Engineer: The target is a bacterial DUF3781 domain-containing protein: MNQTEKSNCDLLNNLEKIHTTEMGVDRIRKNLRLDSGVSDVVDFCKKKISTAECKIYRQGKNWYCEVDGMKITVNAYSYTIITAHRM

The starting design is an 85-residue minibinder: SDEEEIEEILATFPKKQREDVIWLALAADETPSFEEDVEELIEKHKRAGADVGLLRRLLRLIFRSDPRLRRRAMRAILRFLRRHQ

Structure prediction before any mutation:
Amino acid sequence: MNQTEKSNCDLLNNLEKIHTTEMGVDRIRKNLRLDSGVSDVVDFCKKKISTAECKIYRQGKNWYCEVDGMKITVNAYSYTIITAHRM
Amino acid sequence: SDEEEIEEILATFPKKQREDVIWLALAADETPSFEEDVEELIEKHKRAGADVGLLRRLLRLIFRSDPRLRRRAMRAILRFLRRHQ
């Protein structure tokens, strides 16, 4: 199994651990221009990461998840969503 | 050591406050808005009545100009997270 396949399995196998902080939520909402229709920013991000077309790769201390024209960054050790932005 | 002091200071902050600092440490290399993020964090804690002096000391220990010291600070933060969940 190549490194990319193993990496994808690790993040996806630990979706329940994914979280962020108040400042993280505020940054994600601002960067993605999410309105009040998205009440749970973490759940929104987890659903995007779970999408079959999501490109997931590890680089240094972070997972990068590219999907639907956005890039979601998750710290690989704490499963903290650091940021998300449109590409 | 700086690492021990970082962990000790983190342990003294309420959970929400230390989570903000940890977020900032994780985000520092990932966004172009770091200086704005630092100012926002300090202002948020000040409004909440936190010990701003201790916060500034913690930030100085974490965000050293020497890359070796910054990597050591990151190791301390990750070790803290493992131990305190």
């Amino acid at each position: 199994m190549n490194q990319t396949e193993k990496s994808n399995c690790d993040l996806l196998n630990n979706l329940e651990k994914i979280h962020t902080t108040e400042m993280g939520v505020d940054r994600i909402r601002k960067n993605l221009r999410l309105d009040s229709g998205v009440s749970d920013v973490v759940d929104f991000c987890k659903k995007k990461i779970s999408t079959a077309e999501c490109k997931i790769y590890r680089q240094g201390k972070n997972w990068y998840c590219e999907v639907d024209g956005m890039k979601i960054t998750v710290n690989a050790y704490s499963y903290t969503i650091i940021t998300a932005h449109r590409m | 050591s700086d690492e021990e002091e970082i962990e000790e200071i983190l342990a003294t902050f309420p959970k929400k406050q230390r989570e903000d600092v940890i977020w900032l440490a994780l985000a520092a290399d990932e966004t172009p808005s770091f200086e704005e993020d630092v100012e926002e964090l300090i202002e948020k804690h000040k409004r909440a009545g936190a010990d701003v002096g201790l916060l500034r000391r913690l930030l100085r220990l974490i965000f050293r100009s020497d890359p070796r010291l910054r990597r050591r600070a990151m190791r301390a933060i990750l070790r803290f997270l493992r131990r305190h969940q």

Where does it sit?

Analyst: Against the target's His19 to Gly24 stretch, the helical Arg27 and Lys30, and strands and loops that include Asn62, Tyr64, Asn75 and Ile82. Every structure and effect here comes from a computed prediction, with nothing measured in a lab.

Engineer: Binder Leu26, in helix 2, rests against target Asn75, Thr80 and Ile82. Is Leu26 to Ala expected to increase affinity?

Analyst: No; a large decrease is expected. No reliable binding arrangement emerges, probably because alanine is too short to cover that patch.

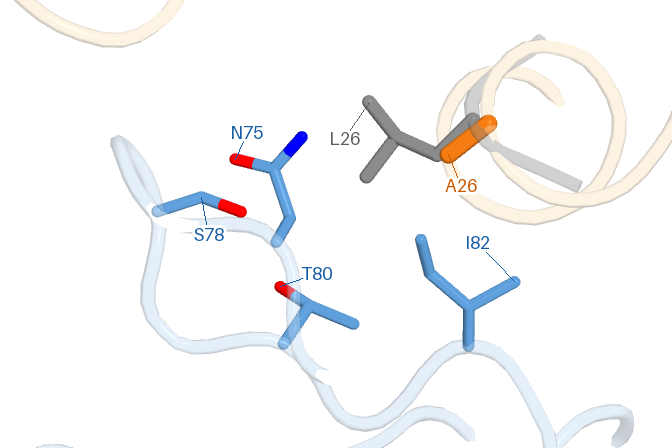
Leu26 to Ala, with the old side chain gray, the new one orange, and target Asn75, Ser78, Thr80 and Ile82 blue. Throughout, dashed lines are the polar contacts of just the one model drawn; only those that persist from model to model count as bonds in the text.

Engineer: Binder Glu40, in helix 3, touches target Met23 and pairs with Arg27, but lies near the like-charged Asp26. Binder Leu81, in helix 5, grazes target Ser78. Could Glu40 to Ala with Leu81 to Phe weaken the interaction?

Analyst: Unlikely; they are predicted to strengthen it, making this the current lead. Ala40 has no steady contact, while Phe81 meets target His19. Relieved repulsion or added aromatic packing could be responsible, but neither substitution is isolated.

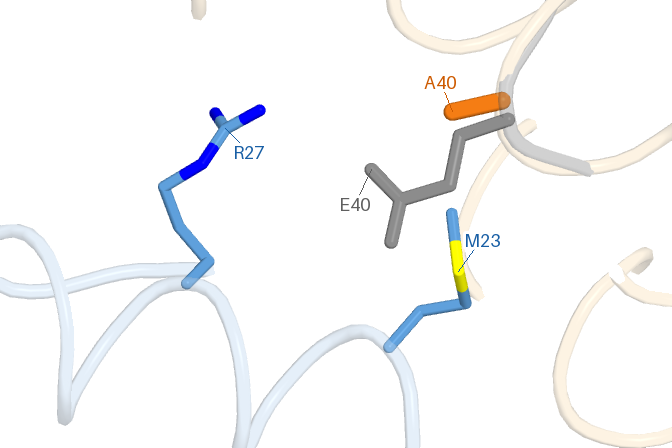
Glu40 to Ala beside target Met23 and Arg27.

Engineer: Binder Trp23, in helix 2, lies against target Thr21, Met23, Gly24 and Arg27 and hydrogen-bonds to Ile82's backbone. Would the Trp23 to Leu variant bind less well than the current lead?

Analyst: Yes, far less well in the prediction, which cannot place it confidently. Leucine lacks the broad ring and its NH donor, and both may matter.

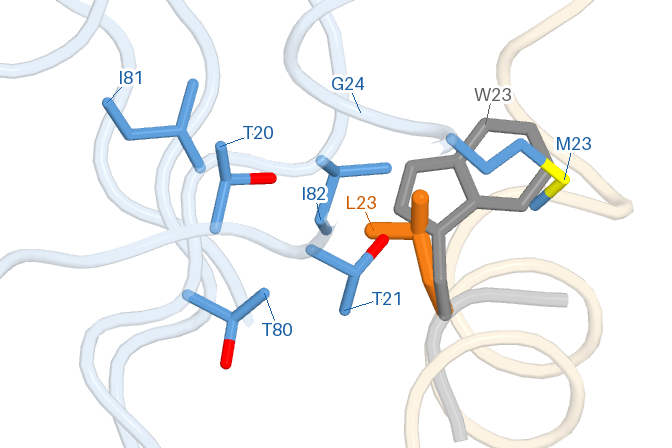
Trp23 to Leu among target Thr21, Met23, Gly24 and Ile82.

Engineer: Binder Asp29, in helix 2, brushes target Lys61, and binder Lys44, in helix 3, forms a salt bridge with target Glu22. Is Asp29 to Pro with Lys44 to His expected to increase affinity?

Analyst: No; a large decrease is expected, with no dependable docking. Proline may distort the helix, and histidine may give up the charge pair; this variant cannot separate the two.

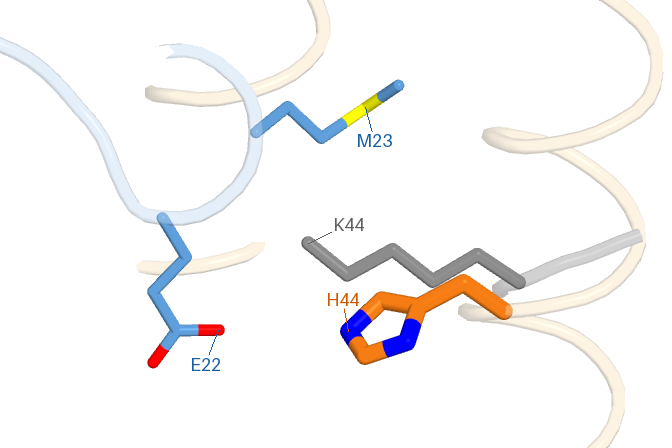
Lys44 to His beside target Glu22 and Met23.

Engineer: Binder Lys46, in helix 3, has no lasting target contact. Could Lys46 to His weaken the interaction?

Analyst: Unlikely; predicted binding stays similar. Histidine does not engage the target either, which may explain the tolerance. The current lead keeps Lys46.

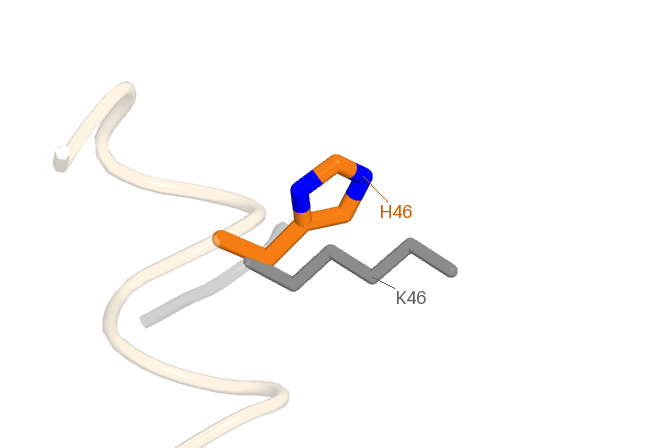
Lys46 to His, with no target residue close enough to draw.

Engineer: Binder Glu19, in helix 2, touches target Thr21. Would the Glu19 to Ile variant bind less well than the current lead?

Analyst: Yes, it is predicted to bind far less well. Isoleucine still touches Thr21, and a like-charge approach between binder Asp20 and target Glu22 disappears, so the contacts do not explain the drop.

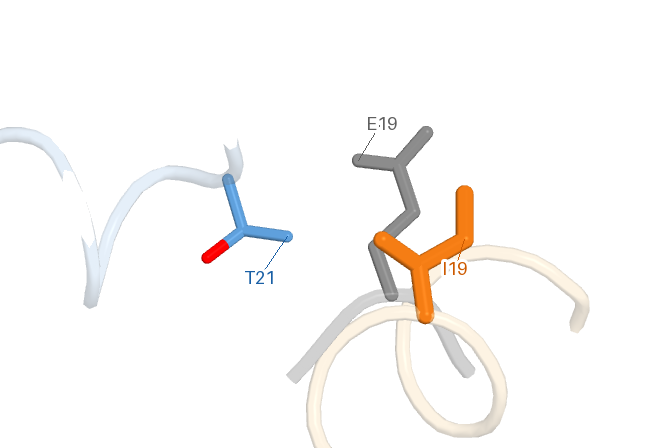
Glu19 to Ile beside target Thr21.

Engineer: Back to binder Lys44 and its salt bridge with target Glu22. Is Lys44 to His alone expected to increase affinity?

Analyst: No; a large decrease is expected even without the proline. Histidine, shorter and mostly neutral, hardly reaches Glu22, and binder Lys16 loses its packing there. Binder Glu36 gains a salt bridge with target Lys30, but that apparently cannot replace the lost one.

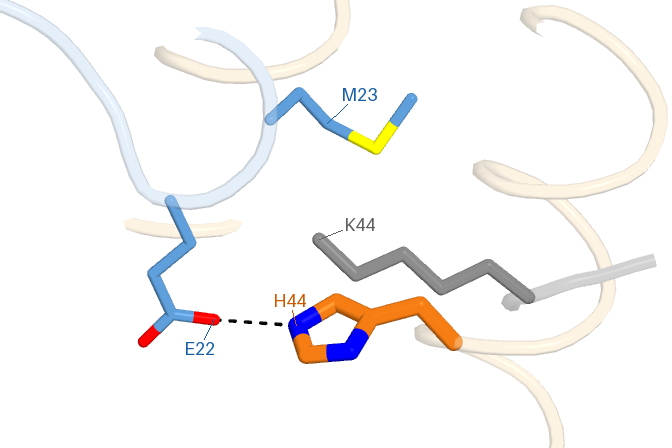
Lys44 to His near target Glu22 and Met23.

Engineer: Binder His45, in helix 3, makes no steady contact with the target. Could His45 to Ile weaken the interaction?

Analyst: Unlikely; stronger binding is predicted, and this becomes the current lead. Ile45 has no steady contact either. Elsewhere, binder Asp20 gains a hydrogen bond to target Thr21, while binder Lys16 loses packing against target Glu22. The benefit seems indirect, perhaps through a shift in how the helices sit.

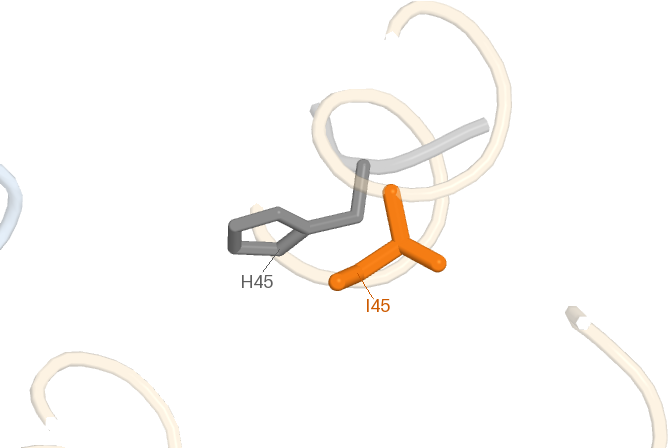
His45 to Ile, with no target residue within drawing range.

Engineer: Binder Pro32 sits in a loop without engaging the target. Would the Pro32 to Asp variant bind less well than the current lead?

Analyst: No, about as well, as modelled. Aspartate finds no partner on the target, and binder Thr31 loses contact with target Thr83, apparently at little cost. Pro32 stays.

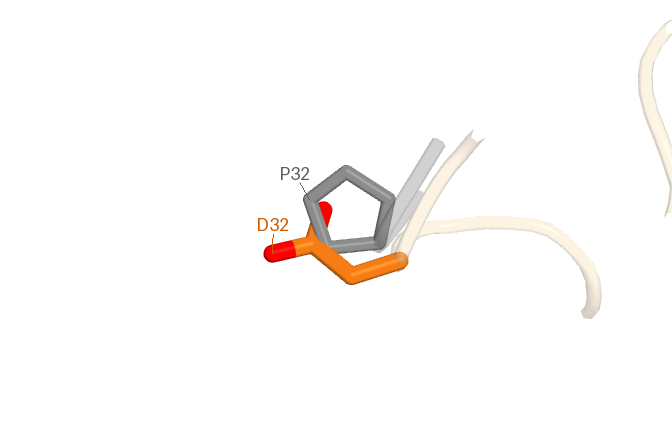
Pro32 to Asp, with no target residue near enough to show.

Engineer: Binder Trp23 spans target Thr21, Met23, Gly24, Arg27 and the Ile82 backbone. Is Trp23 to Asp expected to increase affinity?

Analyst: No; a large decrease is expected, and the binder's placement becomes uncertain. A small carboxylate probably leaves the ring's space empty and is costly to bury.

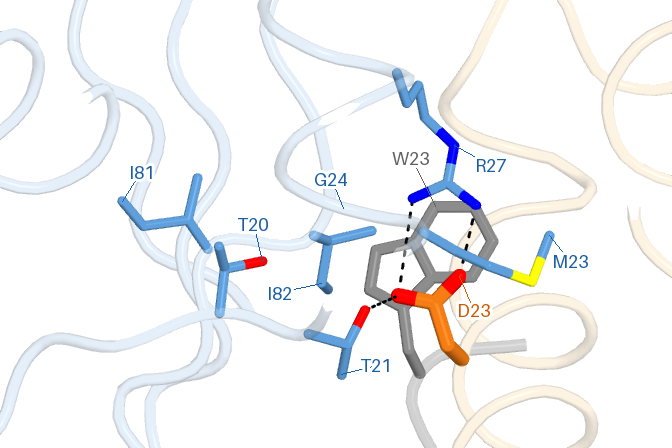
Trp23 to Asp among target Thr21, Met23, Gly24, Arg27 and Ile82.

Engineer: Binder Asp20, in helix 2, hydrogen-bonds to target Thr21 and the Met23 backbone and leans on Met23, but sits near the negative Glu22. Could Asp20 to Val weaken the interaction?

Analyst: Yes, a severe weakening is predicted, with no convincing complex. Valine's side chain cannot accept hydrogen bonds, which likely matters more than removing the repulsion.

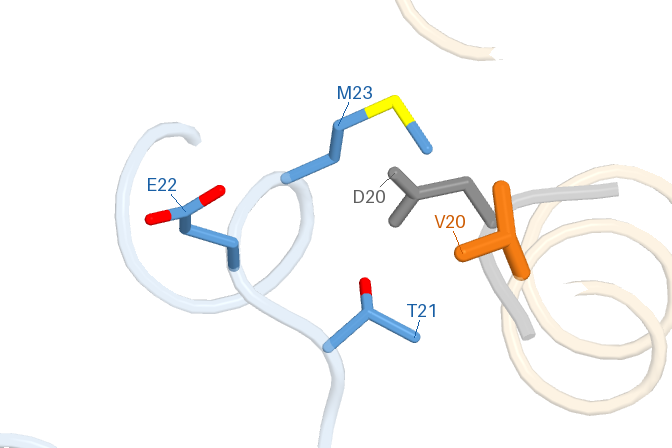
Asp20 to Val beside target Thr21, Glu22 and Met23.

Engineer: Binder Asp37, in helix 3, forms a salt bridge with target Arg27. Would the Asp37 to Tyr variant bind less well than the current lead?

Analyst: Yes, far less well, by prediction. Tyrosine lies against target Met23 and Arg27. Binder Ser33 loses its hydrogen bond to Arg27, and binder Thr31 trades target Thr83 for Arg27. Packing here seems a poor replacement for pairing the arginine's charge.

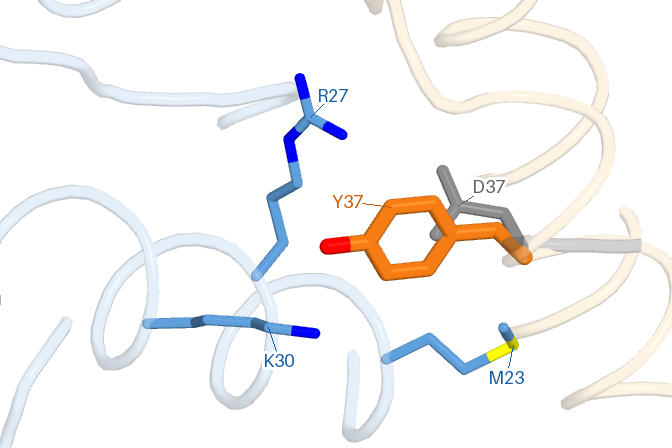
Asp37 to Tyr near target Met23, Arg27 and Lys30.

Engineer: Binder Leu26 covers target Asn75, Thr80 and Ile82. Binder Glu30, also in helix 2, hydrogen-bonds to target Asn62 and Tyr64 and touches Ile82. Is Leu26 to Ser with Glu30 to Met expected to increase affinity?

Analyst: No; a large decrease is expected. Ser26 retains only Ile82, and Met30 touches target Tyr64 and Thr73 without hydrogen bonds. Among other shifts, binder Asp20 loses its bond to the target's Met23 backbone. Reduced packing and lost polar contacts may both contribute.

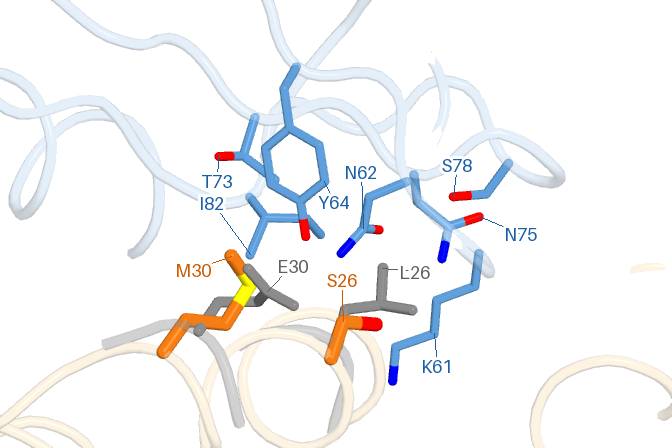
Leu26 to Ser and Glu30 to Met near target Asn62, Tyr64, Thr73, Asn75 and Ile82.

Engineer: Binder Trp23 bonds to the target's Ile82 backbone, and binder Glu30 to target Asn62 and Tyr64. Could Trp23 to Met with Glu30 to Tyr weaken the interaction?

Analyst: Yes, predicted binding falls sharply, and no trustworthy arrangement appears. Methionine cannot supply the ring's hydrogen bond, and tyrosine may fit poorly in glutamate's place, though their shares are unknown.

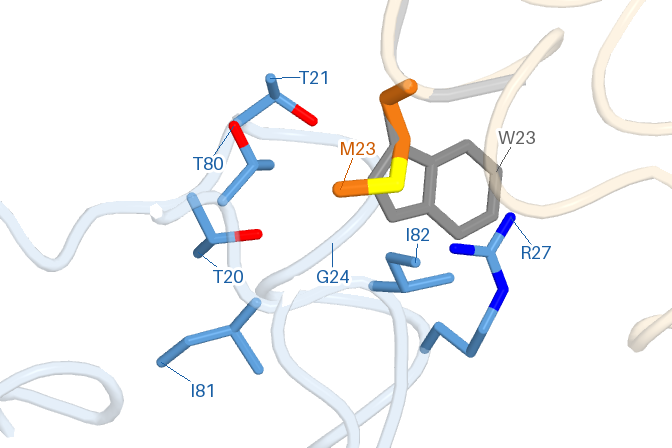
Trp23 to Met among target Thr21, Gly24, Arg27 and Ile82.

Engineer: Binder Glu19 and Trp23 both touch target Thr21, with the ring also reaching Met23, Gly24, Arg27 and Ile82. Would the variant with Glu19 to Gln and Trp23 to His bind less well than the current lead?

Analyst: Yes, far less well, as computed. His23 keeps the Ile82 backbone bond and adds one to Thr21, but misses Arg27. Gln19 only skims Thr21, and binder Asp20 loses its bond there. Ring size may matter beyond hydrogen bonding, though Gln19 could also be responsible.

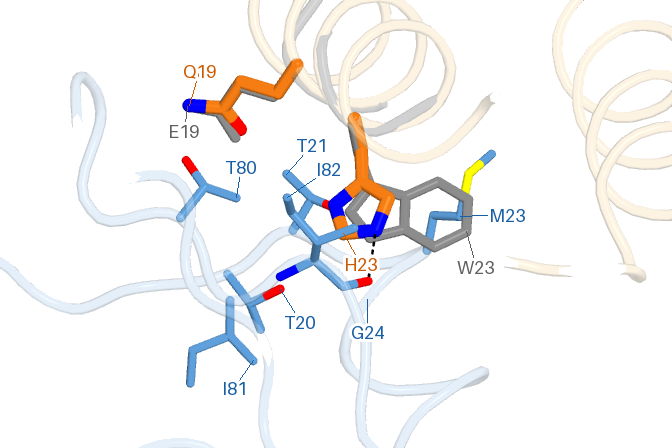
Glu19 to Gln and Trp23 to His near target Thr21, Met23, Gly24 and Ile82.

Engineer: Binder Ser33, in a loop, hydrogen-bonds to target Arg27. Is Ser33 to His expected to increase affinity?

Analyst: Yes, an increase is expected, and this becomes the current lead. Histidine lies against Arg27 and binder Glu36 gains a salt bridge to it, while binder Thr31 leaves target Thr83. Surrounding the arginine with both a ring and negative charge plausibly explains the gain.

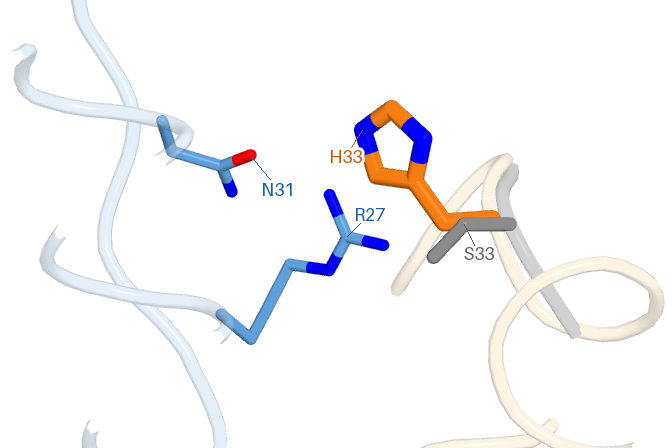
Ser33 to His beside target Arg27 and Asn31.

Engineer: Which design comes out best overall?

Analyst: The one carrying Glu40 to Ala, Leu81 to Phe, His45 to Ile and Ser33 to His. It is predicted to bind far better than the start, with a confidently modelled interface: SDEEEIEEILATFPKKQREDVIWLALAADETPHFEEDVEALIEKIKRAGADVGLLRRLLRLIFRSDPRLRRRAMRAILRFFRRHQ

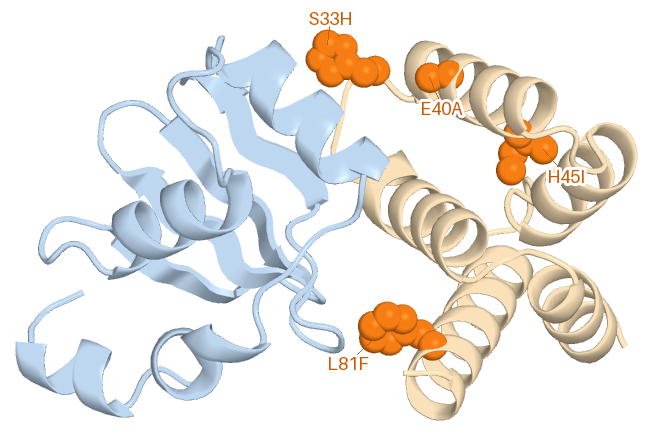
The final complex, with the target pale blue, the binder pale orange, and side chains that differ from the start as orange spheres.

Engineer: What does this target want from a binder?

Analyst: The predictions favor a binder helix 2 with a large hydrogen-bonding aromatic, Trp23, reaching the target's Ile82 backbone, a substantial aliphatic side chain at Leu26, and an acceptor at Asp20 for target Thr21 and Met23. They prefer binder Glu19 to isoleucine for unclear reasons. Binder Glu30 appears to suit target Asn62 and Tyr64, though it changes only alongside other substitutions.

Around that core, they favor complementary charges: binder Lys44 for target Glu22, and binder Asp37 and Glu36, with the His33 ring, for target Arg27. On the binder, Ile45 seems to help indirectly, while Ala40 and Phe81 are supported only as a pair. The predictions argue against shrinking the central side chains, or trading the polar contacts of Asp20 and Asp37 for packing alone.